User: A glutamate on a helix of NHP2-like protein 1 sits beside a patch of leucines, offering both its charge and its backbone to a designed minibinder.

The target sequence: MSEVEVNPKAYPLADAQLTKTLLDLVQQSCNYKQLRKGANEATKTLNRGIAEFIVMAADAEPLEIILHLPLLCEDKNVPYVFVRSKQALGRACGVSRPVIACSITIKEGSQLKPQIQSVQQAIERLLV

The starting binder: SRIALLRDGIRLVRRIIREGNTAENRRRIRRLMRFFGYVFHIDDDEEDDGEEEAAEKRRLKRELRRIFRDYARENGEAAEDARRYL

This is the structural model for those sequences.
């Protein structure tokens, strides 16, 4: 457990192992052009039905600016998960600033599909 | 806005209940119960100076809480969640 207590609204929270897997997949998704960065971009992918899953940062300040995303994900039946650090998520997204939300998007014929499906299943087990 | 979030939440919860009592839908309702439990608890501050808006928020919170309680009575696995979050 980190010294900083995680906001309880940041549910579900990925453990250390899943976080590593998620951040690696975010980086690969960026390289394959299957990544949209930002809360507004994530919202758009959910509304358009092209989101595979959503990653959010539990240390977004204020967290309330991304809390519509869990509700929208439930509405669209899209897996969603929080990681602890917006700085780490930003680095995985290939930018030098924090990222508080991103969307891994559907791409026909993607080489990442097996990893995406594995992560979706892992997220669904957390959503118990 | 908080009113919009509450209205969307009520609509979504009612739709999921209507879809049927599948294991997946039971998990969705329990997650929504947890999510809105934090909204009920933390968002009791009056942001707007309008009495009508404050009254509407209270009404929507009451309505959503009632929907969840009715659900928990019919779905005993959610009873602990209802006690904790509602």
């Amino acid at each position: 457990m980190s010294e900083v207590e995680v906001n309880p609204k940041a549910y579900p929270l990925a453990d250390a192992q899943l976080t590593k897997t998620l951040l690696d997949l975010v980086q690969q998704s960026c390289n394959y052009k299957q990544l949209r960065k930002g809360a507004n971009e994530a919202t758009k992918t959910l509304n358009r039905g092209i989101a595979e899953f959503i990653v959010m940062a539990a240390d977004a300040e204020p967290l309330e600016i991304i809390l519509h995303l869990p509700l929208l994900c439930e509405d669209k039946n899209v897996p969603y998960v929080f990681v602890r650090s917006k700085q780490a998520l930003g680095r995985a997204c290939g930018v030098s600033r924090p990222v508080i939300a991103c969307s891994i998007t559907i791409k026909e014929g993607s080489q990442l599909k097996p990893q995406i499906q594995s992560v979706q299943q892992a997220i669904e087990r957390l959503l118990v | 806005s908080r009113i919009a979030l509450l209205r969307d939440g009520i609509r979504l919860v009612r739709r999921i209940i209507r879809e049927g009592n599948t294991a997946e839908n039971r998990r969705r309702i329990r997650r929504l119960m947890r999510f809105f439990g934090y909204v009920f608890h933390i968002d009791d501050d009056e942001e707007d100076d309008g009495e009508e808006e404050a009254a509407e928020k209270r009404r929507l919170k009451r309505e959503l809480r009632r929907i969840f309680r009715d659900y928990a009575r019919e779905n005993g696995e959610a009873a602990e969640d209802a006690r904790r979050y509602l």

How do they meet?

Reply: The structures here are predictions, and every verdict on binding is computed from them rather than measured. That glutamate is target Glu74. From the binder's second helix, Arg31 forms a salt bridge with it and Arg28 hydrogen-bonds to its backbone, while Phe35 and Phe36 cover target Leu67, Pro70 and Leu71. The binder's first helix lies along target Leu71 and Asp75. This design is the initial baseline, and all mutations are in the binder.

User: What about Leu12Lys with Arg28Tyr?

Reply: Leu12, on the first helix, rests against target Leu71, Glu74 and Asp75, and Arg28 holds that glutamate's backbone. The pair is predicted to impair binding severely. No reliable pose emerges, so lost packing and hydrogen bonding are only possible causes.

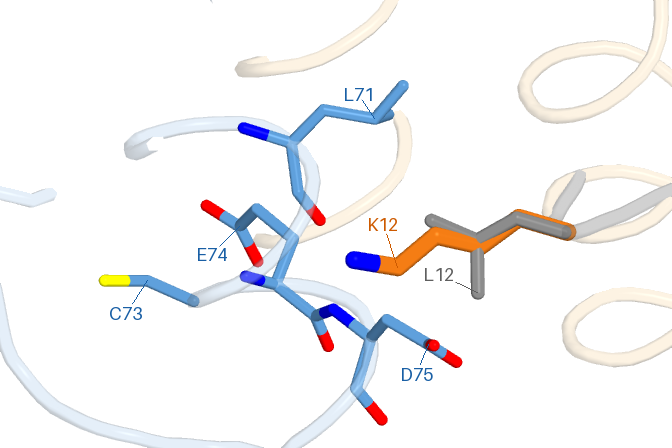
Leu12Lys is laid onto the baseline pose, with the old side chain gray, the new one orange, and target Leu71, Glu74 and Asp75 blue. Here and below, any dashes link polar atoms that lie close in one sampled model; the text counts only contacts that most of the models share.

User: And Arg28Lys with Leu32Asn?

Reply: Both original residues touch target Glu74 from the second helix. Predicted binding is essentially unchanged, so the baseline stays. Lys28 hydrogen-bonds to target Asn77 as binder Glu24 loses its bond there, and Asn32 just grazes target Leu71. Another long, positive side chain seems acceptable at 28.

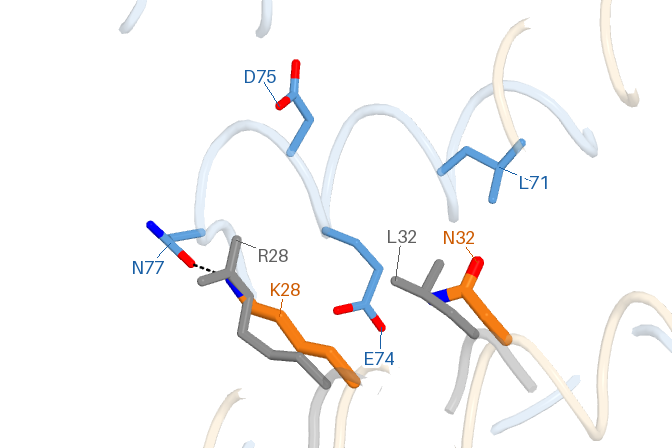
Arg28Lys and Leu32Asn appear with target Leu71, Glu74, Asp75 and Asn77.

User: How does Arg28Tyr fare with Tyr38Met?

Reply: Besides Arg28's backbone bond, this involves Tyr38, which lies against the target loop at Pro8 and Lys9. The variant is expected to hurt badly. It cannot be placed with confidence, and either mutation could be responsible.

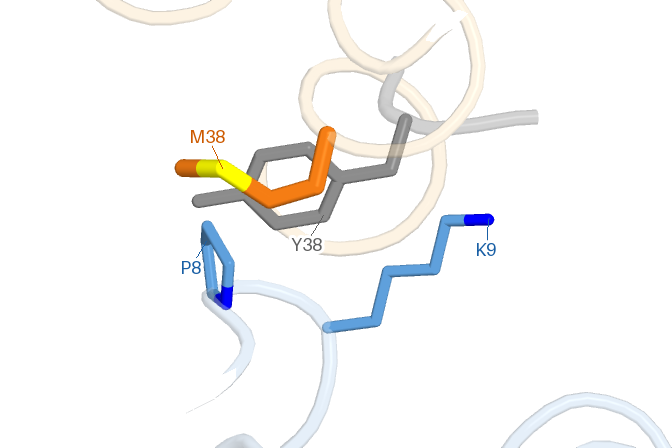
Tyr38Met is shown beside target Pro8 and Lys9.

User: What do Leu12Asp and Glu24Ser do?

Reply: Leu12 leans on the target helix around Asp75, and Glu24 hydrogen-bonds to target Asn77. Together the mutations are predicted to impair binding. Asp12 still touches target Leu71 but brings its negative charge close to Asp75, suggesting repulsion. Ser24 hardly reaches target Asn77, which may add to the loss.

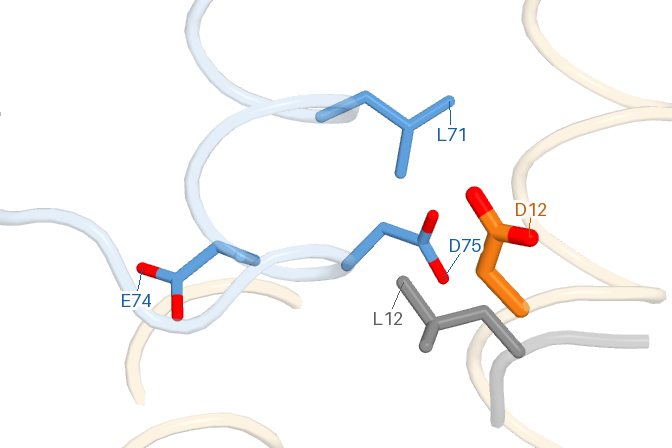
Leu12Asp is drawn with target Leu71, Glu74 and Asp75.

User: What about Arg34Tyr with Phe36Met?

Reply: On the second helix, Arg34 meets target Tyr11 and Phe36 meets target Leu71. This combination is expected to hurt. Tyr34 keeps the old contact and adds a hydrogen bond to target Pro8's backbone, but Met36 finds no lasting partner. The lost packing may outweigh the new bond.

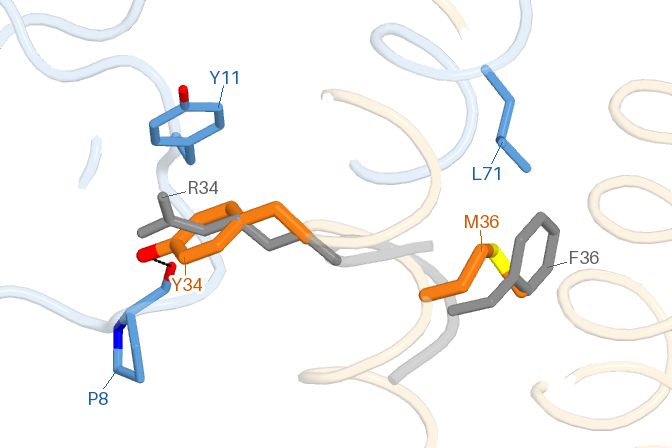
Arg34Tyr and Phe36Met appear with target Pro8, Tyr11 and Leu71.

User: And Arg15Thr, Leu32Trp and Arg34Glu together?

Reply: Arg15, on the first helix, forms a salt bridge with target Asp75, while Leu32 and Arg34 touch target Glu74 and Tyr11 respectively. These mutations are predicted to impair binding greatly, leaving no dependable pose. Less positive charge near an acidic helix and crowding by tryptophan are both plausible causes.

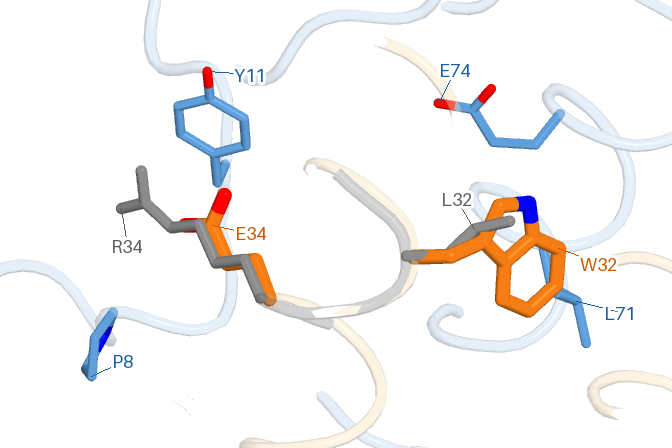
Leu32Trp and Arg34Glu are laid onto the baseline pose near target Pro8, Tyr11, Leu71 and Glu74.

User: What happens with Arg28Leu, Arg31Asp and Leu32Val?

Reply: All the original residues contact target Glu74, and Arg31 also lies against target Leu127 and bonds to its backbone. The variant is expected to hurt severely. Its placement is uncertain, but swapping a salt bridge for a like charge probably contributes.

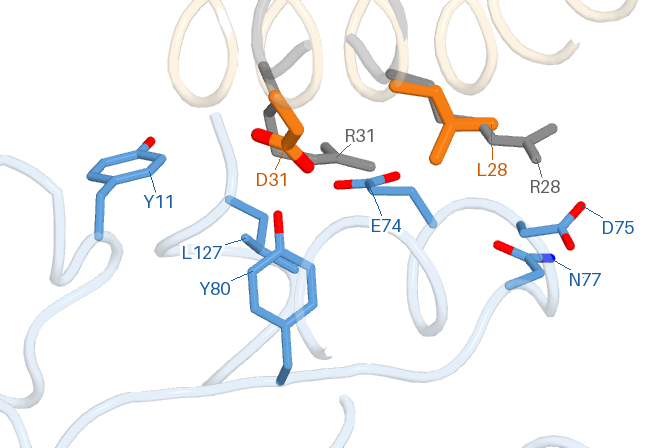
Arg31Asp and Arg28Leu are laid onto the baseline pose near target Glu74, Asp75, Asn77 and Leu127.

User: How about Arg31His with Tyr38Asp?

Reply: Arg31 links target Glu74 to Leu127, and Tyr38 covers target Pro8 and Lys9. Replacing both is predicted to impair binding sharply, and no convincing complex forms. Histidine, short and mostly neutral, probably cannot span that gap, while aspartate offers the loop little surface.

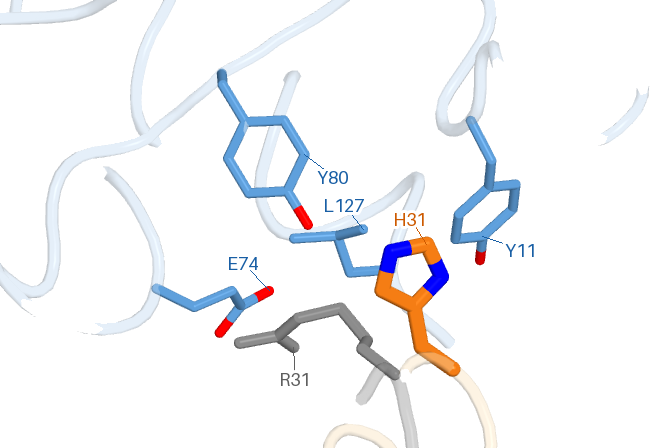
Arg31His is shown among target Tyr11, Glu74, Tyr80 and Leu127.

User: What of Arg2Tyr, Arg15Lys and Leu32Trp?

Reply: Arg2 brushes target Glu64, Arg15 pairs with target Asp75, and Leu32 adjoins target Glu74. The set is expected to hurt greatly, with no trustworthy pose. Both Trp32 variants fare poorly while Asn32 is tolerated, hinting at limited room, though tryptophan never appears alone.

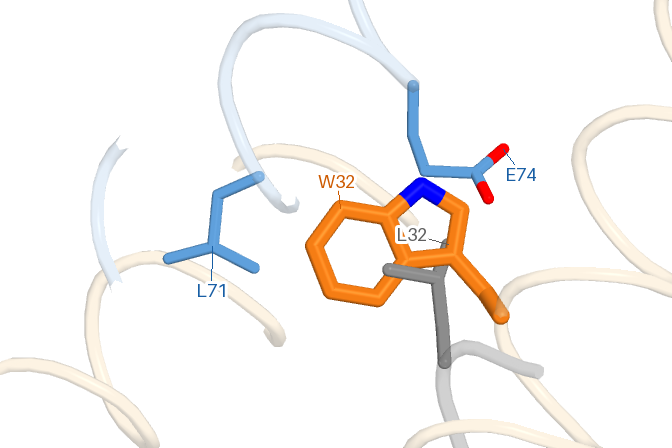
Leu32Trp is drawn beside target Leu71 and Glu74.

User: And Leu12Tyr, Arg27Val and Arg28Tyr?

Reply: Leu12 and Arg28 meet the target helix around Glu74, while Arg27 touches the target's terminal Val128. This variant is predicted to impair binding heavily. No settled pose explains why, although every variant with Tyr28 suffers similarly.

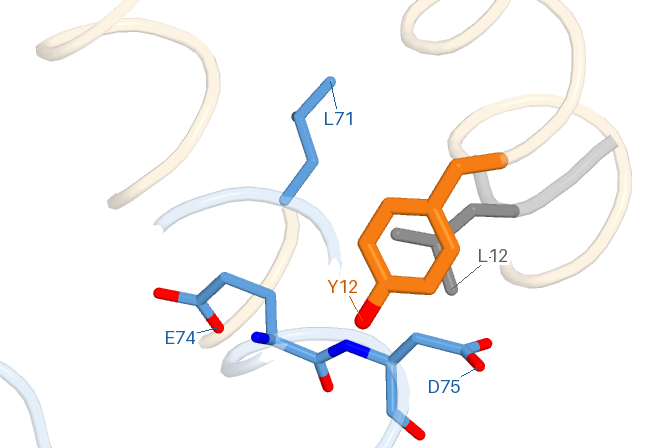
Leu12Tyr appears with target Leu71, Glu74 and Asp75.

User: What does Glu24Ser with Arg31Leu give?

Reply: Glu24 bonds to target Asn77, and Arg31 to target Glu74 and Leu127. The pair is expected to hurt badly, and the pose becomes uncertain. Leucine can make neither of arginine's polar bonds, a likely cause, though Ser24 may share the blame.

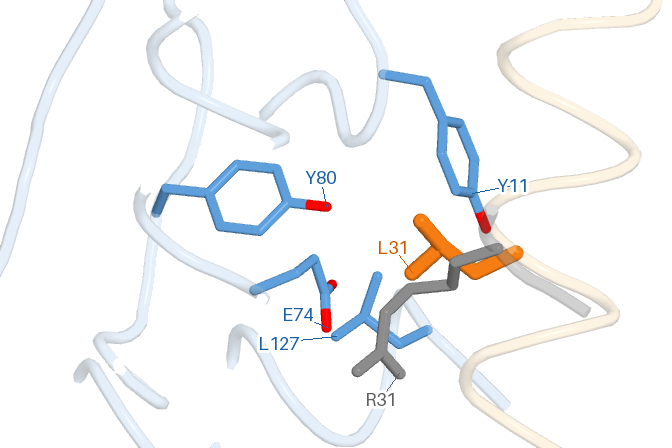
Arg31Leu is shown with target Tyr11, Glu74, Tyr80 and Leu127.

User: What about Asp8Phe with Glu46Asp?

Reply: Asp8, on the first helix, only skims target Leu71, and Glu46 sits in a loop without steady target contact. This variant is predicted to improve binding and becomes the baseline. Phe8 settles against target Leu71, Leu72 and Asp75, binder Arg28 gains a salt bridge to target Glu74, and Asp46 stays unengaged. A ring probably suits those leucines better than a carboxylate, although the mutations are not separated.

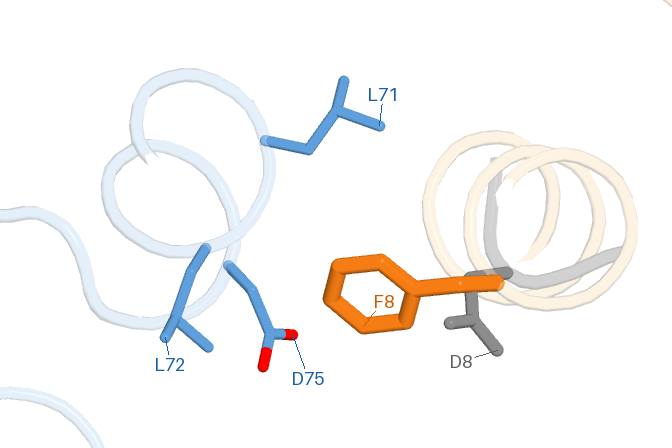
Asp8Phe is drawn with target Leu71, Leu72 and Asp75.

User: From there, what do Arg15Pro, Arg31Leu and Phe35Tyr do?

Reply: Arg15 pairs with target Asp75, Arg31 now touches target Tyr11 as well as Glu74 and Leu127, and Phe35 covers target Leu67 and Leu71. The mutations are expected to hurt severely, leaving no credible pose. Lost salt bridges, a proline within a helix and a hydroxyl among leucines could all contribute.

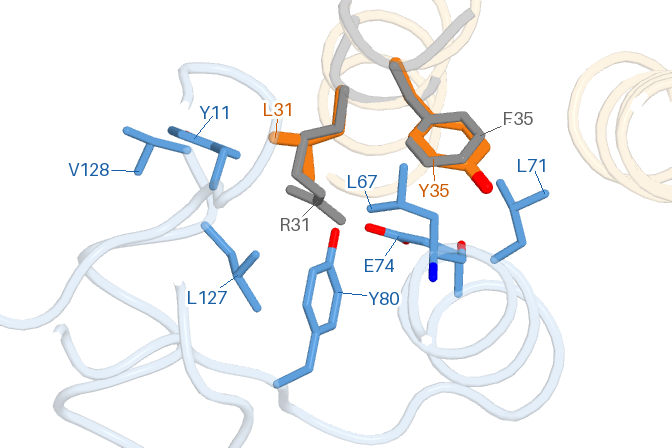
Phe35Tyr and Arg31Leu are laid onto the baseline pose near target Leu67, Leu71, Glu74 and Leu127.

User: And Leu5Thr, Arg15Asn and Arg31Leu?

Reply: Leu5, on the first helix, rests on target His68 and Leu71, while the arginines pair with target Asp75 and Glu74. This set is predicted to impair binding greatly. The pose is unresolved, but those acids presumably miss their positive partners.

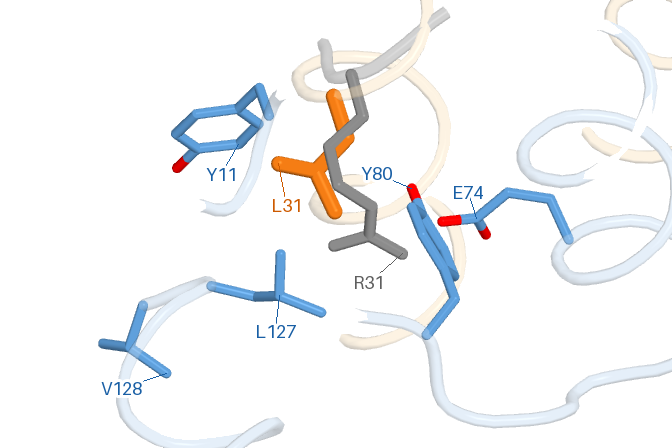
Arg31Leu appears among target Tyr11, Glu74, Tyr80, Leu127 and Val128.

User: How does Arg31Tyr fare with Ile42Lys?

Reply: Arg31 ties together target Tyr11, Glu74 and Leu127, whereas the binder loop's Ile42 merely grazes target Lys9. The pair is expected to hurt a great deal, and no firm placement results. Losing arginine's bonds seems the likelier cause, though the lysines might also repel.

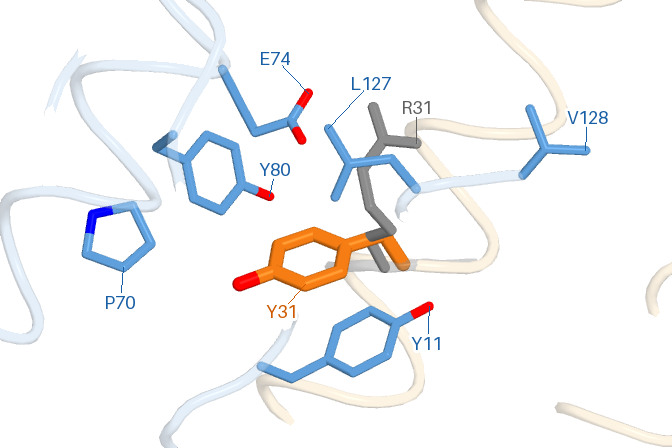
Arg31Tyr is shown with target Tyr11, Pro70, Glu74, Tyr80 and Leu127.

User: What about Ala23Pro, Ile42Val and Arg84Glu?

Reply: Ala23 on the second helix and Arg84 on the fourth make no lasting target contact, and Ile42 brushes target Lys9. Binding is expected to stay about level, so these mutations are not kept. None of the new residues engages the target steadily. Binder Arg28 loses its salt bridge to target Glu74, suggesting that this bridge is dispensable.

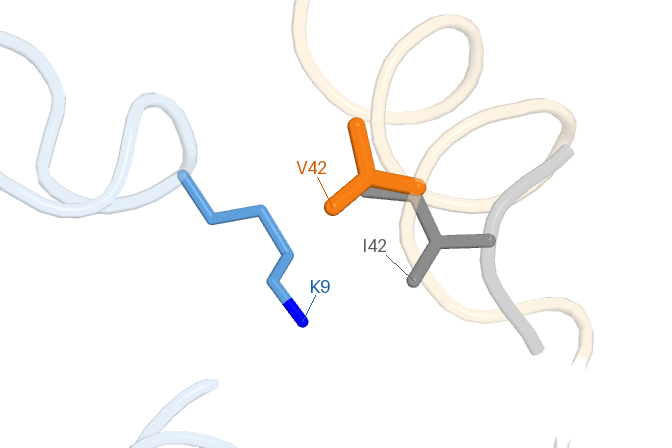
Ile42Val is drawn near target Lys9.

User: And Arg31Trp, Phe35Leu and Tyr38Gln?

Reply: Along the second helix, Arg31 holds target Glu74, Phe35 covers target Leu67 and Leu71, and Tyr38 meets target Pro8 and Lys9. Changing this stripe is predicted to impair binding severely. Without a reliable pose, the damage cannot be apportioned.

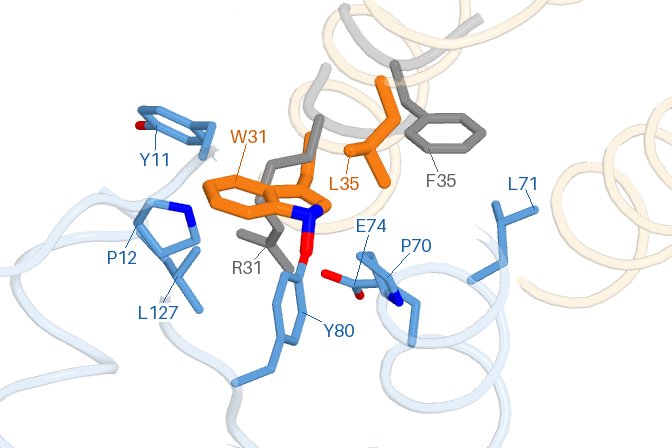
Arg31Trp and Phe35Leu appear with target Tyr11, Pro70, Leu71, Glu74 and Leu127.

User: What happens with Arg31Met, Arg34Lys and Phe35Leu?

Reply: Arg31 and Phe35 start with those same contacts, while Arg34 touches target Tyr11 and bonds to target Pro8's backbone. The variant is expected to hurt greatly. Met31 still lies against target Tyr11, Glu74 and Leu127, and Lys34 against target Tyr11, but the polar bonds vanish. Leu35 only skims the surface. Binder Phe8 also loses target Leu72, binder Arg27 loses target Val128, and binder Arg28 loses its salt bridge. Filling the space at 31 may be insufficient, though the smaller residue at 35 could matter too.

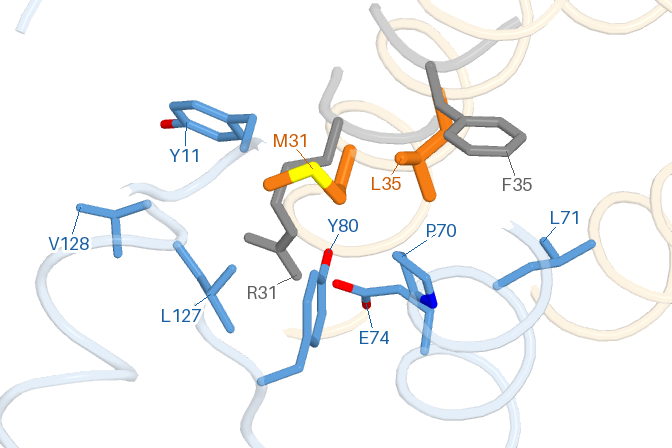
Arg31Met and Phe35Leu are shown with target Tyr11, Pro70, Leu71, Glu74 and Leu127.

User: What about Leu5Ile, Gly9Leu and Glu24Arg?

Reply: Leu5 rests on target His68 and Leu71, while Gly9 and Glu24 have no steady target partner in this baseline. The combination is expected to help and is carried forward. Arg24 lies against target Asn77 and hydrogen-bonds to it, while Ile5 and Leu9 lightly touch target Leu71. Binder Val39 takes over target Lys9 from binder Tyr38, and binder Phe36 leaves target Leu71. Arginine's reach and charge may suit this end of the acidic helix, but no variant isolates its effect.

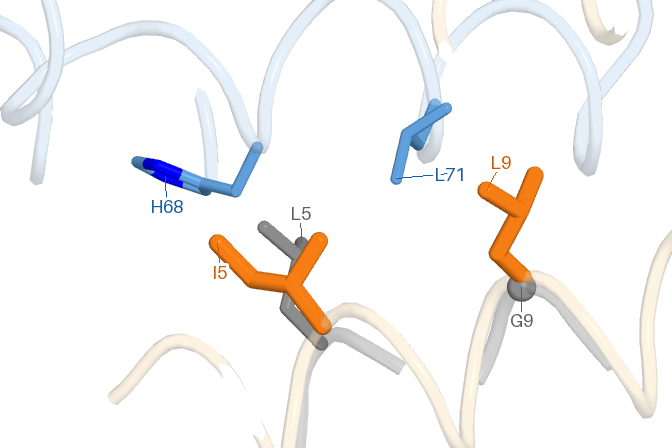
Leu5Ile and Gly9Leu are drawn with target His68 and Leu71.

User: Which design comes out best overall?

Reply: The one carrying Leu5Ile, Asp8Phe, Gly9Leu, Glu24Arg and Glu46Asp, which together are predicted to improve binding greatly over the start.

Its sequence: SRIAILRFLIRLVRRIIREGNTARNRRRIRRLMRFFGYVFHIDDDDEDDGEEEAAEKRRLKRELRRIFRDYARENGEAAEDARRYL

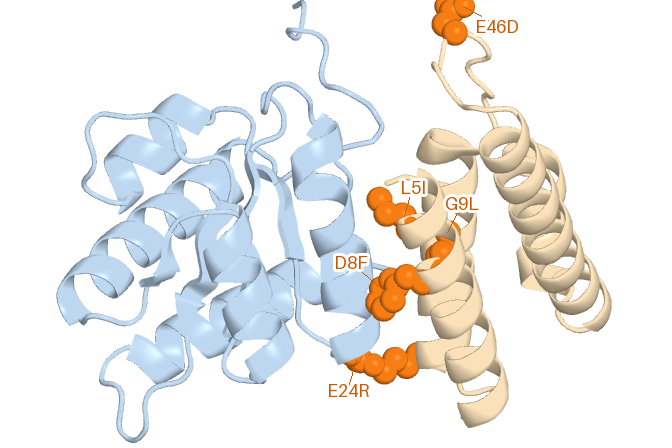
The whole final complex shows the target in pale blue and the binder in pale orange, with side chains that differ from the start as orange spheres.

User: What does this target want from a binder?

Reply: The predictions favor long, positive side chains around a nonpolar patch. Binder Arg31 has the strongest case: it joins target Glu74 to Leu127's backbone, and every variant replacing it is expected to hurt badly, although each carries other mutations. They also favor Arg15 facing target Asp75, arginine or lysine at 28, and Arg24 reaching target Asn77.

For packing, the favored binder has Phe8 and Phe35 over the target leucines, Leu12 against the same helix, and Arg34 and Tyr38 on the target loop bearing Pro8 and Tyr11. With the caution that mutations come in groups, the predictions argue against acids facing target Glu74 or Asp75, tyrosine at 28, tryptophan at 32, and giving up the rings at 35 and 38.